# Side-chain changes in a nanobody against a DUF2116 family zinc-ribbon protein

This site on a DUF2116 family Zn-ribbon domain-containing protein from Bacteroidota posed a mixed chemical problem. Aliphatic and aromatic side chains lay among polar groups and charges of both signs, so a binder had to cover nonpolar surface while satisfying nearby hydrogen-bonding partners. All structures and outcomes here were computed, and none was measured in a laboratory.

Target sequence: MDRKCPECGDVIHGREDKIFCSDQCRFQRHNRNKRRSEKTILDINKILRKNRRILQNLNPIGLTAVRREILTRQGFDFNFFTHQYVTQKGNYYYFCYEYGYAYAEKEKINVVTWQEYMNQQLVRYQITIDDPETNRP

Starting nanobody (VHH): QVQLVESGGGLVQPGGSLRLSCVDSRSLISIYFNNWYRQAPGKERELVAALLIDGNTKYADSVKGRFTISRDNAKNTVYLQMRDLKPEDTAVYYCNLPTLDDIDNSPWGQGTQVTVSS

Co-folded model of the target and the binder:
Amino acid sequence: MDRKCPECGDVIHGREDKIFCSDQCRFQRHNRNKRRSEKTILDINKILRKNRRILQNLNPIGLTAVRREILTRQGFDFNFFTHQYVTQKGNYYYFCYEYGYAYAEKEKINVVTWQEYMNQQLVRYQITIDDPETNRP
Amino acid sequence: QVQLVESGGGLVQPGGSLRLSCVDSRSLISIYFNNWYRQAPGKERELVAALLIDGNTKYADSVKGRFTISRDNAKNTVYLQMRDLKPEDTAVYYCNLPTLDDIDNSPWGQGTQVTVSS
């Protein structure tokens, strides 16, 4: 009736309530479980960070218009953004953190930056996004 | 029914200064980009200065260090302070204040003439 360590499979010696053969195995199982539970979060953040970097690099002055193809060629993924900003006339802007975009005519994309006044739409979440130019060294 | 009114132009000698004003009937809080353009005779309209609502600025290389764009929210007015004016700065100056709803088709005013000559 030997009890086996769930991490390494070795026989467990000692108290009946001991689960792992050692502290090392207990820590390894804990770290493995933590890494597994966070993997999806980290994977999605990789996509969002790539999208953010693409928008940042295309928009050095705070507004630019580019063909949709330019974004696609750099690997931009239009399925992933963090939030929306809706204008007074109901036009949608999609943001990857502080850099955003909107669809325009002739297969163009308007690339924009978050502005302090837009935080009005985030008040209920108690989140403030800083203007990227305010944060530059 | 957006109306943009530029003013403050005139005739000035080289090395002189002028301050241009742009008044818009809309609230400036919704303006995404505050721009000054100029157009000299026979040339295309060119961006001179740009200001985001939170103070970030860009300038054409030809005016860096001489021109300053600014905004007074209490007066709903955008300014272009021009110093050390040169004959090459002679043009009609236009403001252009796009919102996120009209970025592609923001309206133009009639402009204000700046003439730099001795």
């Amino acid at each position: 009736m030997d009890r086996k360590c769930p991490e390494c499979g070795d026989v467990i010696h000692g108290r009946e309530d001991k689960i792992f053969c050692s502290d090392q195995c207990r820590f390894q199982r804990h770290n493995r479980n933590k890494r597994r539970s966070e993997k999806t979060i980290l994977d999605i953040n990789k996509i969002l960070r790539k999208n953010r970097r693409i928008l940042q690099n295309l928009n050095p002055i705070g507004l630019t218009a580019v063909r949709r193809e330019i974004l696609t060629r750099q690997g931009f993924d239009f399925n992933f953004f963090t939030h929306q900003y809706v204008t007074q006339k109901g036009n949608y802007y999609y943001f990857c953190y502080e850099y955003g975009y909107a669809y325009a005519e002739k297969e163009k994309i308007n690339v924009v930056t978050w502005q302090e006044y837009m935080n009005q739409q985030l008040v209920r979440y108690q989140i403030t996004i800083d203007d990227p130019e305010t944060n530059r060294p | 029914q957006v109306q943009l009114v530029e003013s403050g132009g005139g005739l000035v000698q080289p090395g002189g200064s002028l301050r241009l004003s742009c008044v818009d009937s809309r609230s400036l809080i919704s303006i995404y980009f505050n721009n000054w353009y100029r157009q000299a005779p026979g040339k295309e309209r060119e961006l001179v200065a740009a200001l985001l609502i939170d103070g970030n600025t860009k300038y054409a290389d030809s005016v860096k260090g001489r021109f300053t764009i600014s905004r007074d929210n209490a007066k709903n007015t955008v300014y272009l302070q021009m110093r050390d004016l040169k004959p090459e700065d002679t043009a009609v100056y236009y403001c252009n204040l796009p919102t996120l709803d009209d970025i592609d088709n923001s309206p133009w005013g009639q402009g204000t003439q700046v003439t730099v000559s001795s």

Residues are numbered sequentially along each chain, without an antibody numbering scheme. Each round modified the incumbent, the best design up to that point, and was compared with it. All changes were made in the binder.

## 1. Leu100→Tyr

Leu100→Tyr was predicted to weaken binding, and the starting design remained the incumbent. Leu100, in CDR3, had nestled among target Tyr85, Thr87, Tyr93, Val112 and Met118, with a backbone hydrogen bond to Tyr93. The tyrosine variant could not be placed reliably on the target. This largely nonpolar patch probably suited a branched aliphatic group better than a long, flat ring.

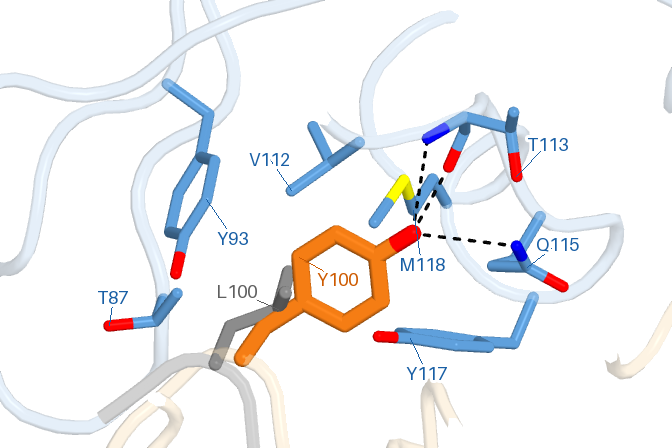
Leu100→Tyr, with the old side chain in gray, the new one in orange and target residues, including Thr87, Tyr93, Val112 and Met118, in blue. Throughout, dashed lines are the polar contacts of just the one model drawn; a bond that most other predictions lack is treated as absent in the text.

## 2. Tyr32→Arg

Tyr32→Arg was predicted to strengthen binding and was carried forward. Neither residue at this CDR1 position held a persistent contact with the target, but the nanobody shifted. Binder Phe33 and Asp54 gained contact with target Gln115, while Asp54 approached the similarly charged target Glu116. Binder Asp104 lost its hydrogen bond to target Asn110. The benefit appeared to be indirect, and the contacts did not reveal how arginine produced it.

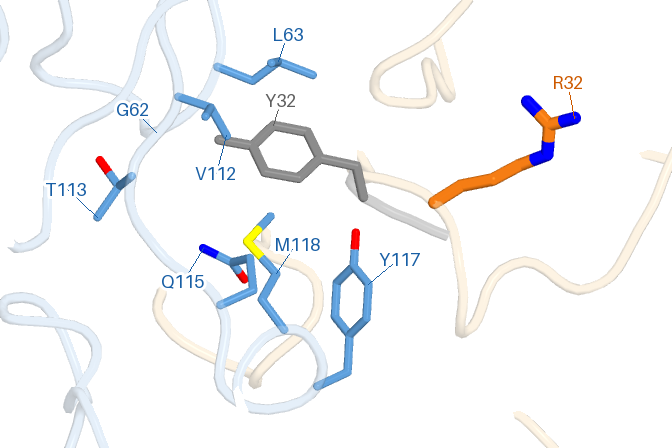
Tyr32→Arg, shown with target Leu63, Val112, Gln115 and Tyr117.

## 3. Phe33→Leu + Asp104→Gly

Phe33→Leu + Asp104→Gly was predicted to weaken binding sharply, and the pair was discarded. In the incumbent, Phe33 of CDR1 lay against target Gly62, Leu63 and Gln115, and Asp104 of CDR3 formed a salt bridge with target Lys108. The variant had no dependable bound arrangement. Leucine offered less surface than the ring, while glycine removed the charge and added flexibility, so either could have been responsible.

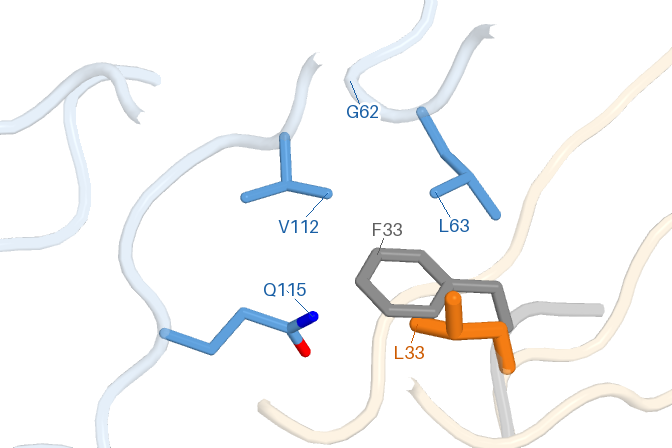
Phe33→Leu beside target Gly62, Leu63, Val112 and Gln115.

## 4. Asn56→Asp + Asp101→Glu

Predicted binding fell steeply with Asn56→Asp + Asp101→Glu, and neither change was kept. Asn56, in CDR2, had hydrogen-bonded to target Asp131 and the Glu133 backbone, whereas aspartate made no lasting contact. Replacing an amide donor with a negative charge plausibly caused repulsion from this acidic loop.

In CDR3, Glu101 preserved the hydrogen bonds to target Thr87 and Asn91 and added others to the backbone of Gln88 and Lys89. Elsewhere, binder Leu52 lost contact with target Gly62, and binder Asp54 with target Gln115. The contacts pointed toward position 56, although neither change was tested alone.

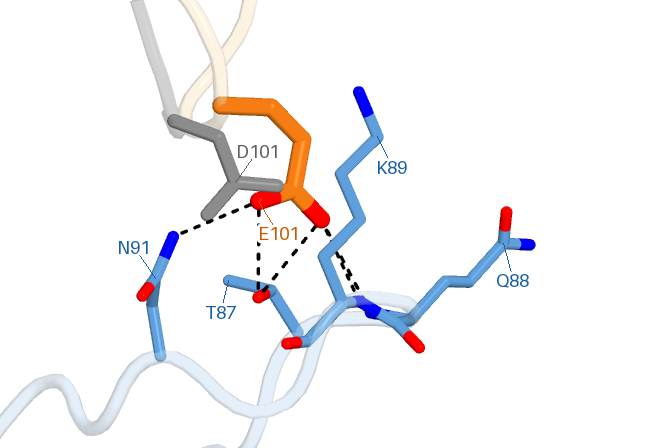
Asp101→Glu among target Thr87, Gln88, Lys89 and Asn91.

## 5. Leu100→Trp

Leu100→Trp was predicted to weaken binding greatly and was rejected. In this incumbent, leucine touched target Leu63 as well as the patch around Tyr93, Val112 and Met118. With tryptophan, the complex could not be modelled with confidence. Together with round 1, this suggested that extra hydrophobic area could not compensate for a poorly matched shape.

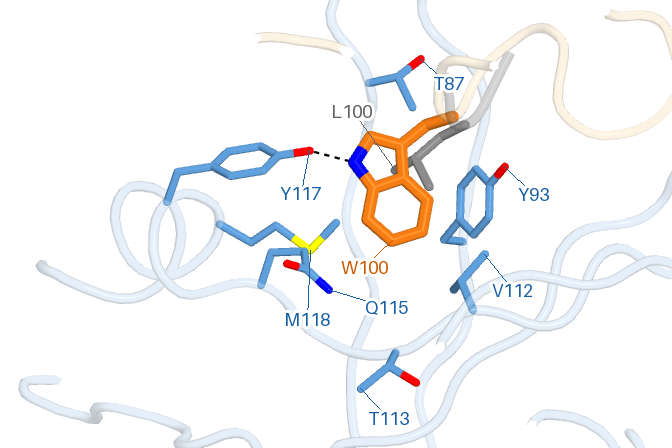
Leu100→Trp, shown with target Thr87, Tyr93, Val112 and Met118.

## 6. Ile53→Pro

Ile53→Pro was predicted to strengthen binding, giving a new incumbent. Proline kept this CDR2 position against target Gln115 and Tyr117, although the backbone hydrogen bond from isoleucine to Gln115 disappeared. In CDR1, binder Ile31 gained contact with target Tyr117, and binder Phe33 with target Val112. The compact ring may have restrained CDR2 and let the neighboring loop settle closer.

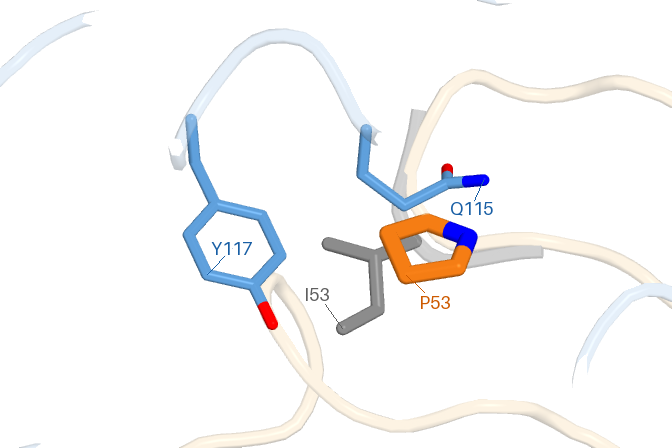
Ile53→Pro next to target Gln115 and Tyr117.

## 7. Ile31→Leu + Leu100→Tyr

Ile31→Leu + Leu100→Tyr caused a large loss in predicted binding, leaving the incumbent in place. Leu31 did not maintain isoleucine's contact with target Tyr117. Tyr100 kept the backbone hydrogen bond to target Tyr93, touched Met118 and bonded to the backbone of Gly62 and Thr113, but it gave up leucine's packing against Tyr85 and Thr87.

Binder Ile103 and Asp104 gained contacts, while binder Phe33, Leu52 and Asp54 each lost some. This rearrangement was consistent with a poor fit for aromatics at position 100, though Leu31 may also have contributed.

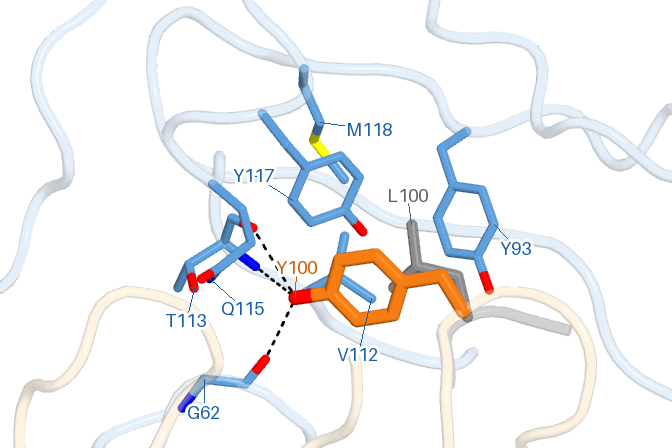
Leu100→Tyr, shown with target Gly62, Tyr93, Val112, Thr113 and Met118.

## 8. Pro53→Phe

Pro53→Phe was predicted to weaken binding substantially, so proline stayed. Phenylalanine still met target Gln115 and Tyr117 and restored the backbone hydrogen bond to Gln115. Binder Asp54 gained a hydrogen bond to target Thr134, but binder Lys58 moved near the similarly charged target Arg136. Binder Phe33 lost target Gly62 and Val112, and binder Leu52 also lost Gly62. The larger residue seemed to disturb its neighbors' packing.

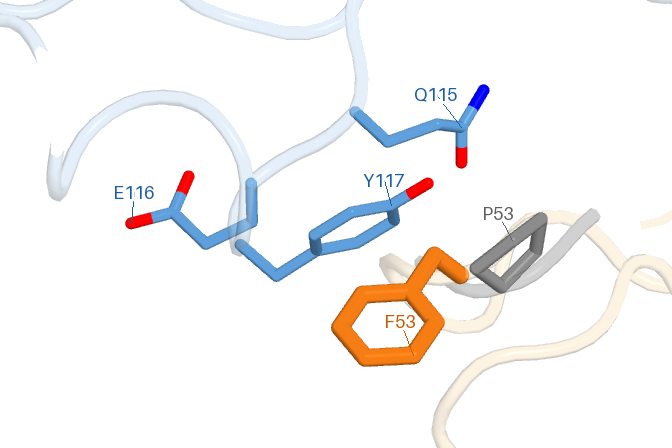
Pro53→Phe beside target Gln115, Glu116 and Tyr117.

## 9. Leu52→Ala + Pro53→Gln

Modelled binding was far weaker with Leu52→Ala + Pro53→Gln, and both were dropped. Leucine had rested on target Gly62 and Gln115, whereas alanine only grazed Gln115. Gln53 hydrogen-bonded to target Tyr117 but no longer packed against Gln115. Binder Ile31 lost target Tyr117, and binder Phe33 lost target Gly62 and Val112. The CDR1 losses resembled round 8, suggesting a cost of removing proline, but alanine's share could not be separated.

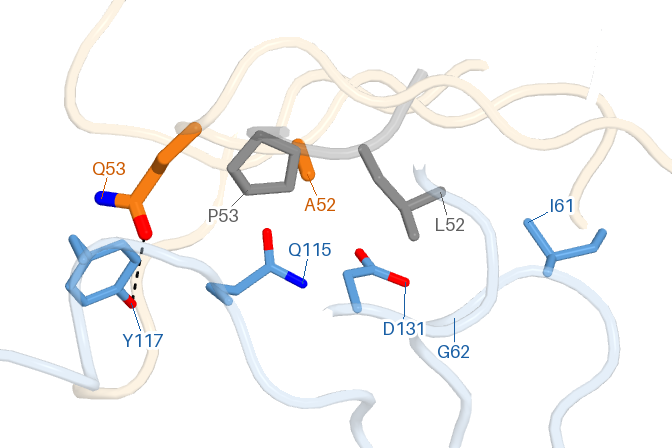
Leu52→Ala + Pro53→Gln, shown with target Gly62, Gln115 and Tyr117.

## 10. Leu52→Thr + Asp104→Glu

Leu52→Thr + Asp104→Glu was predicted to strengthen binding, and both changes entered the incumbent. Thr52 replaced leucine's packing with light contact to target Ile61, Gly62 and Gln115. Binder Ala50 gained contact with target Ile61, while binder Lys58 lost target Glu133.

Binder Asp104 had by now only a marginal contact, with target Ala104, whereas glutamate formed a salt bridge with target Lys108. Its extra methylene plausibly brought the charge within better reach, although the gain could be assigned only to the pair.

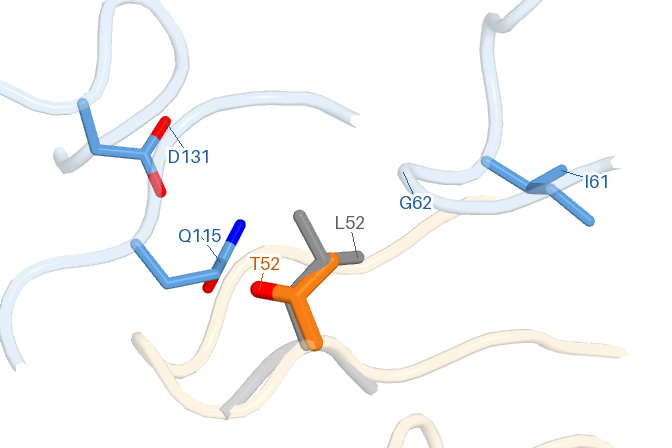
Leu52→Thr near target Ile61, Gly62 and Gln115.

## 11. Pro53→Met + Ile103→Tyr

Weaker binding was predicted for Pro53→Met + Ile103→Tyr, which was not retained. Met53 touched target Tyr117 and made a backbone hydrogen bond to Gln115, but lost proline's packing there. In CDR3, Tyr103 kept isoleucine's contacts with target Leu63 and Asn110, extended to Thr64 and Ala65, and hydrogen-bonded to the Ala65 backbone.

Binder Leu100 traded target Met118 for Leu63, binder Asp101 bonded to the target Lys89 backbone, and binder Ile31 lost target Tyr117. Losing proline may have outweighed the additions, but tyrosine's own effect remained unresolved.

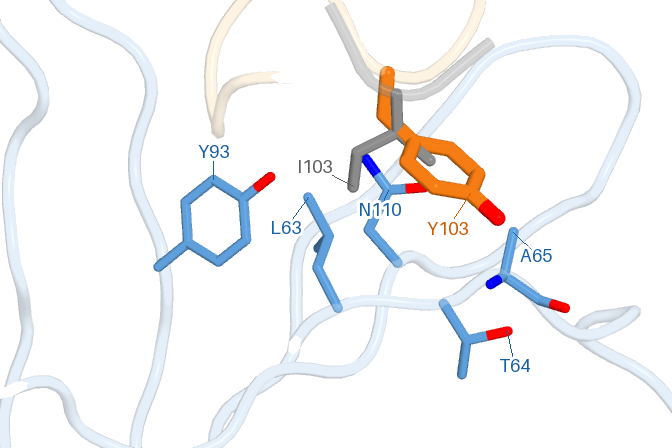
Ile103→Tyr alongside target Leu63, Thr64, Ala65 and Asn110.

## 12. Leu100→Asn + Ile103→Leu

Leu100→Asn + Ile103→Leu was predicted to weaken binding severely and was set aside. Leu100 had occupied the target's Tyr93 patch, and Ile103 had lain against target Leu63 and Asn110. No reliable placement emerged for the variant. Asparagine approximates leucine's shape but is polar, so burying it among nonpolar groups was a likely cost. Altered branching at position 103 could also have mattered.

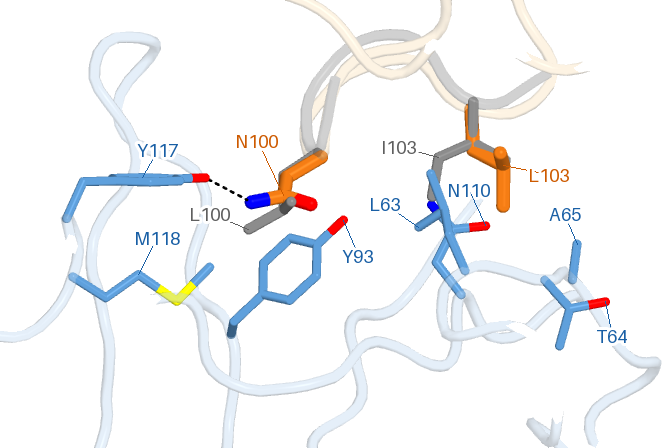
Leu100→Asn + Ile103→Leu, shown with target Leu63, Tyr93, Asn110 and Met118.

## 13. Thr52→Ser + Asp54→Lys

Thr52→Ser + Asp54→Lys lowered predicted binding considerably, and the incumbent stood. Serine kept only a faint contact with target Gln115, losing those with Ile61 and Gly62. Asp54, in CDR2, had hydrogen-bonded to target Gln115 and the Glu116 backbone despite lying near the acidic Asp131.

Lysine formed a salt bridge with target Asp131, kept the Gln115 bond and reached the Trp114 backbone, but lost Glu116. Binder Asn56 also lost its hydrogen bond to target Asp131. Lysine may have displaced an existing partner, though serine could have contributed to the decline.

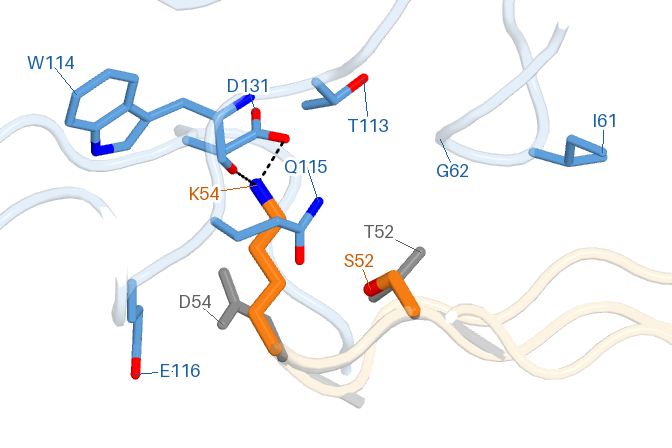
Thr52→Ser + Asp54→Lys, shown with target Gly62, Trp114, Gln115, Glu116 and Asp131.

## 14. Asp54→Asn

Asp54→Asn left predicted binding essentially unchanged, and aspartate was retained. Asparagine preserved the contacts with target Gln115, Glu116 and Asp131, added a hydrogen bond to Gln115 and removed the like-charge pairing with Asp131. That apparent repulsion therefore seemed to cost little, with shape and backbone bonding perhaps mattering more.

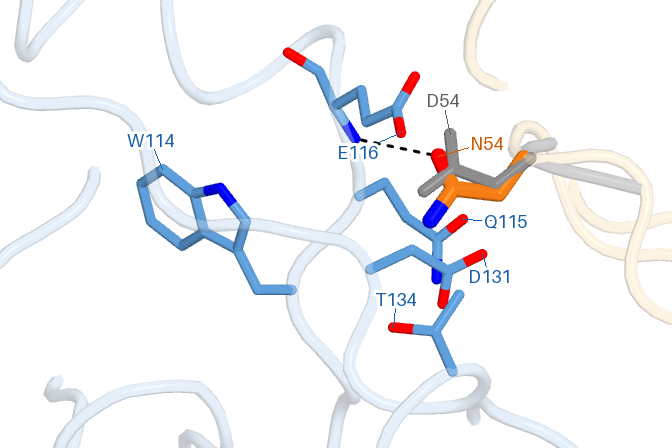
Asp54→Asn among target Gln115, Glu116 and Asp131.

## 15. Ile31→Thr + Ile103→Val

Stronger binding was predicted for Ile31→Thr + Ile103→Val, and this variant became the incumbent. Thr31 only brushed target Tyr117, where isoleucine had packed. Val103 kept target Leu63 and Asn110 and added Thr64, while binder Leu100 gained contact with target Leu63. The shorter valine may have let CDR3 sit closer to that strand, but neither change was isolated.

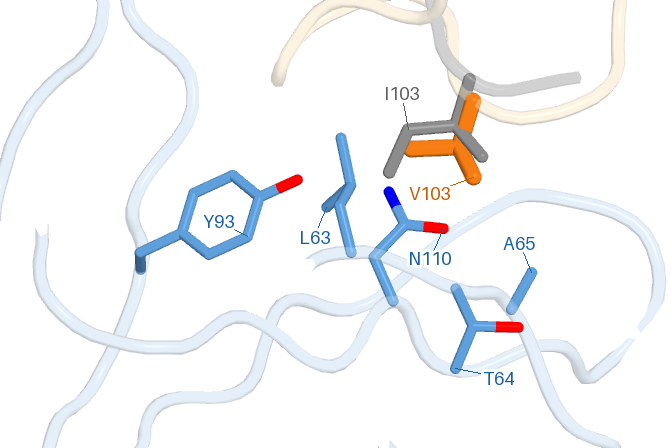
Ile103→Val beside target Leu63, Thr64 and Asn110.

## 16. Lys58→Asn

Lys58→Asn made no appreciable difference to predicted binding and was not adopted. Lysine, in CDR2, had skimmed target Pro60 and Ile61, while asparagine packed against Ile61. The position appeared peripheral and tolerant of either polar residue.

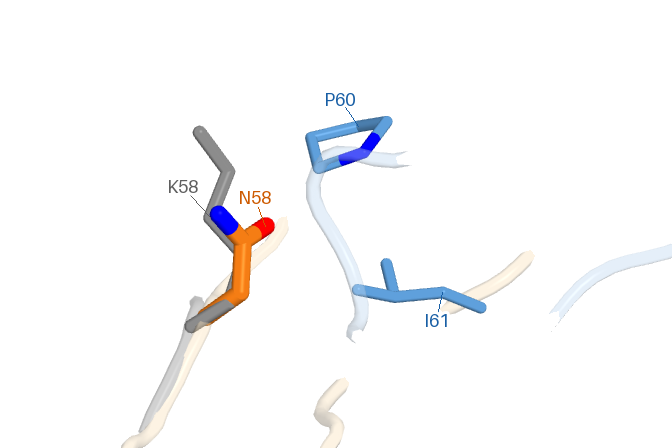
Lys58→Asn near target Pro60 and Ile61.

## The resulting design

The best design came from round 15 and carried Ile31→Thr + Tyr32→Arg + Leu52→Thr + Ile53→Pro + Ile103→Val + Asp104→Glu. It was predicted to bind far more strongly than the starting nanobody, with a confidently modelled interface.

Final sequence: QVQLVESGGGLVQPGGSLRLSCVDSRSLISTRFNNWYRQAPGKERELVAALTPDGNTKYADSVKGRFTISRDNAKNTVYLQMRDLKPEDTAVYYCNLPTLDDVENSPWGQGTQVTVSS

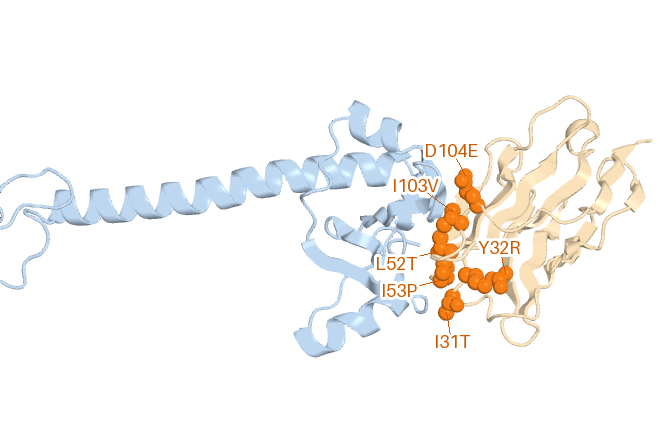
The final complex, with the target in pale blue, the binder in pale orange and side chains that differ from the start as orange spheres.

## What this target wants from a binder

The predictions favored a medium-sized aliphatic anchor, binder Leu100, in the patch formed by target Leu63, Tyr85, Thr87, Tyr93, Val112 and Met118. Binder Phe33 supplied adjoining aromatic packing, and a compact, rigid Pro53 suited target Gln115 and Tyr117. Binder Arg32 helped without a steady contact of its own.

Around this core, the favored design placed binder Asp101 against target Thr87 and Asn91, an amide donor at binder 56 by target Asp131, and a long acidic side chain at binder 104 by target Lys108. Small β-branched residues occupied binder positions 31, 52 and 103. All of these preferences rested on paired changes and were less certain. Binder position 54 accepted aspartate or asparagine, and position 58 lysine or asparagine.

The predictions argued most clearly against aromatics at binder position 100 and against replacing Pro53 with a bulky residue. More tentatively, they disfavored a polar residue at 100, a smaller one at 33, glycine at 104, an acid at 56 and lysine at 54. New hydrogen bonds or salt bridges did not ensure stronger predicted binding when established contacts were lost alongside them.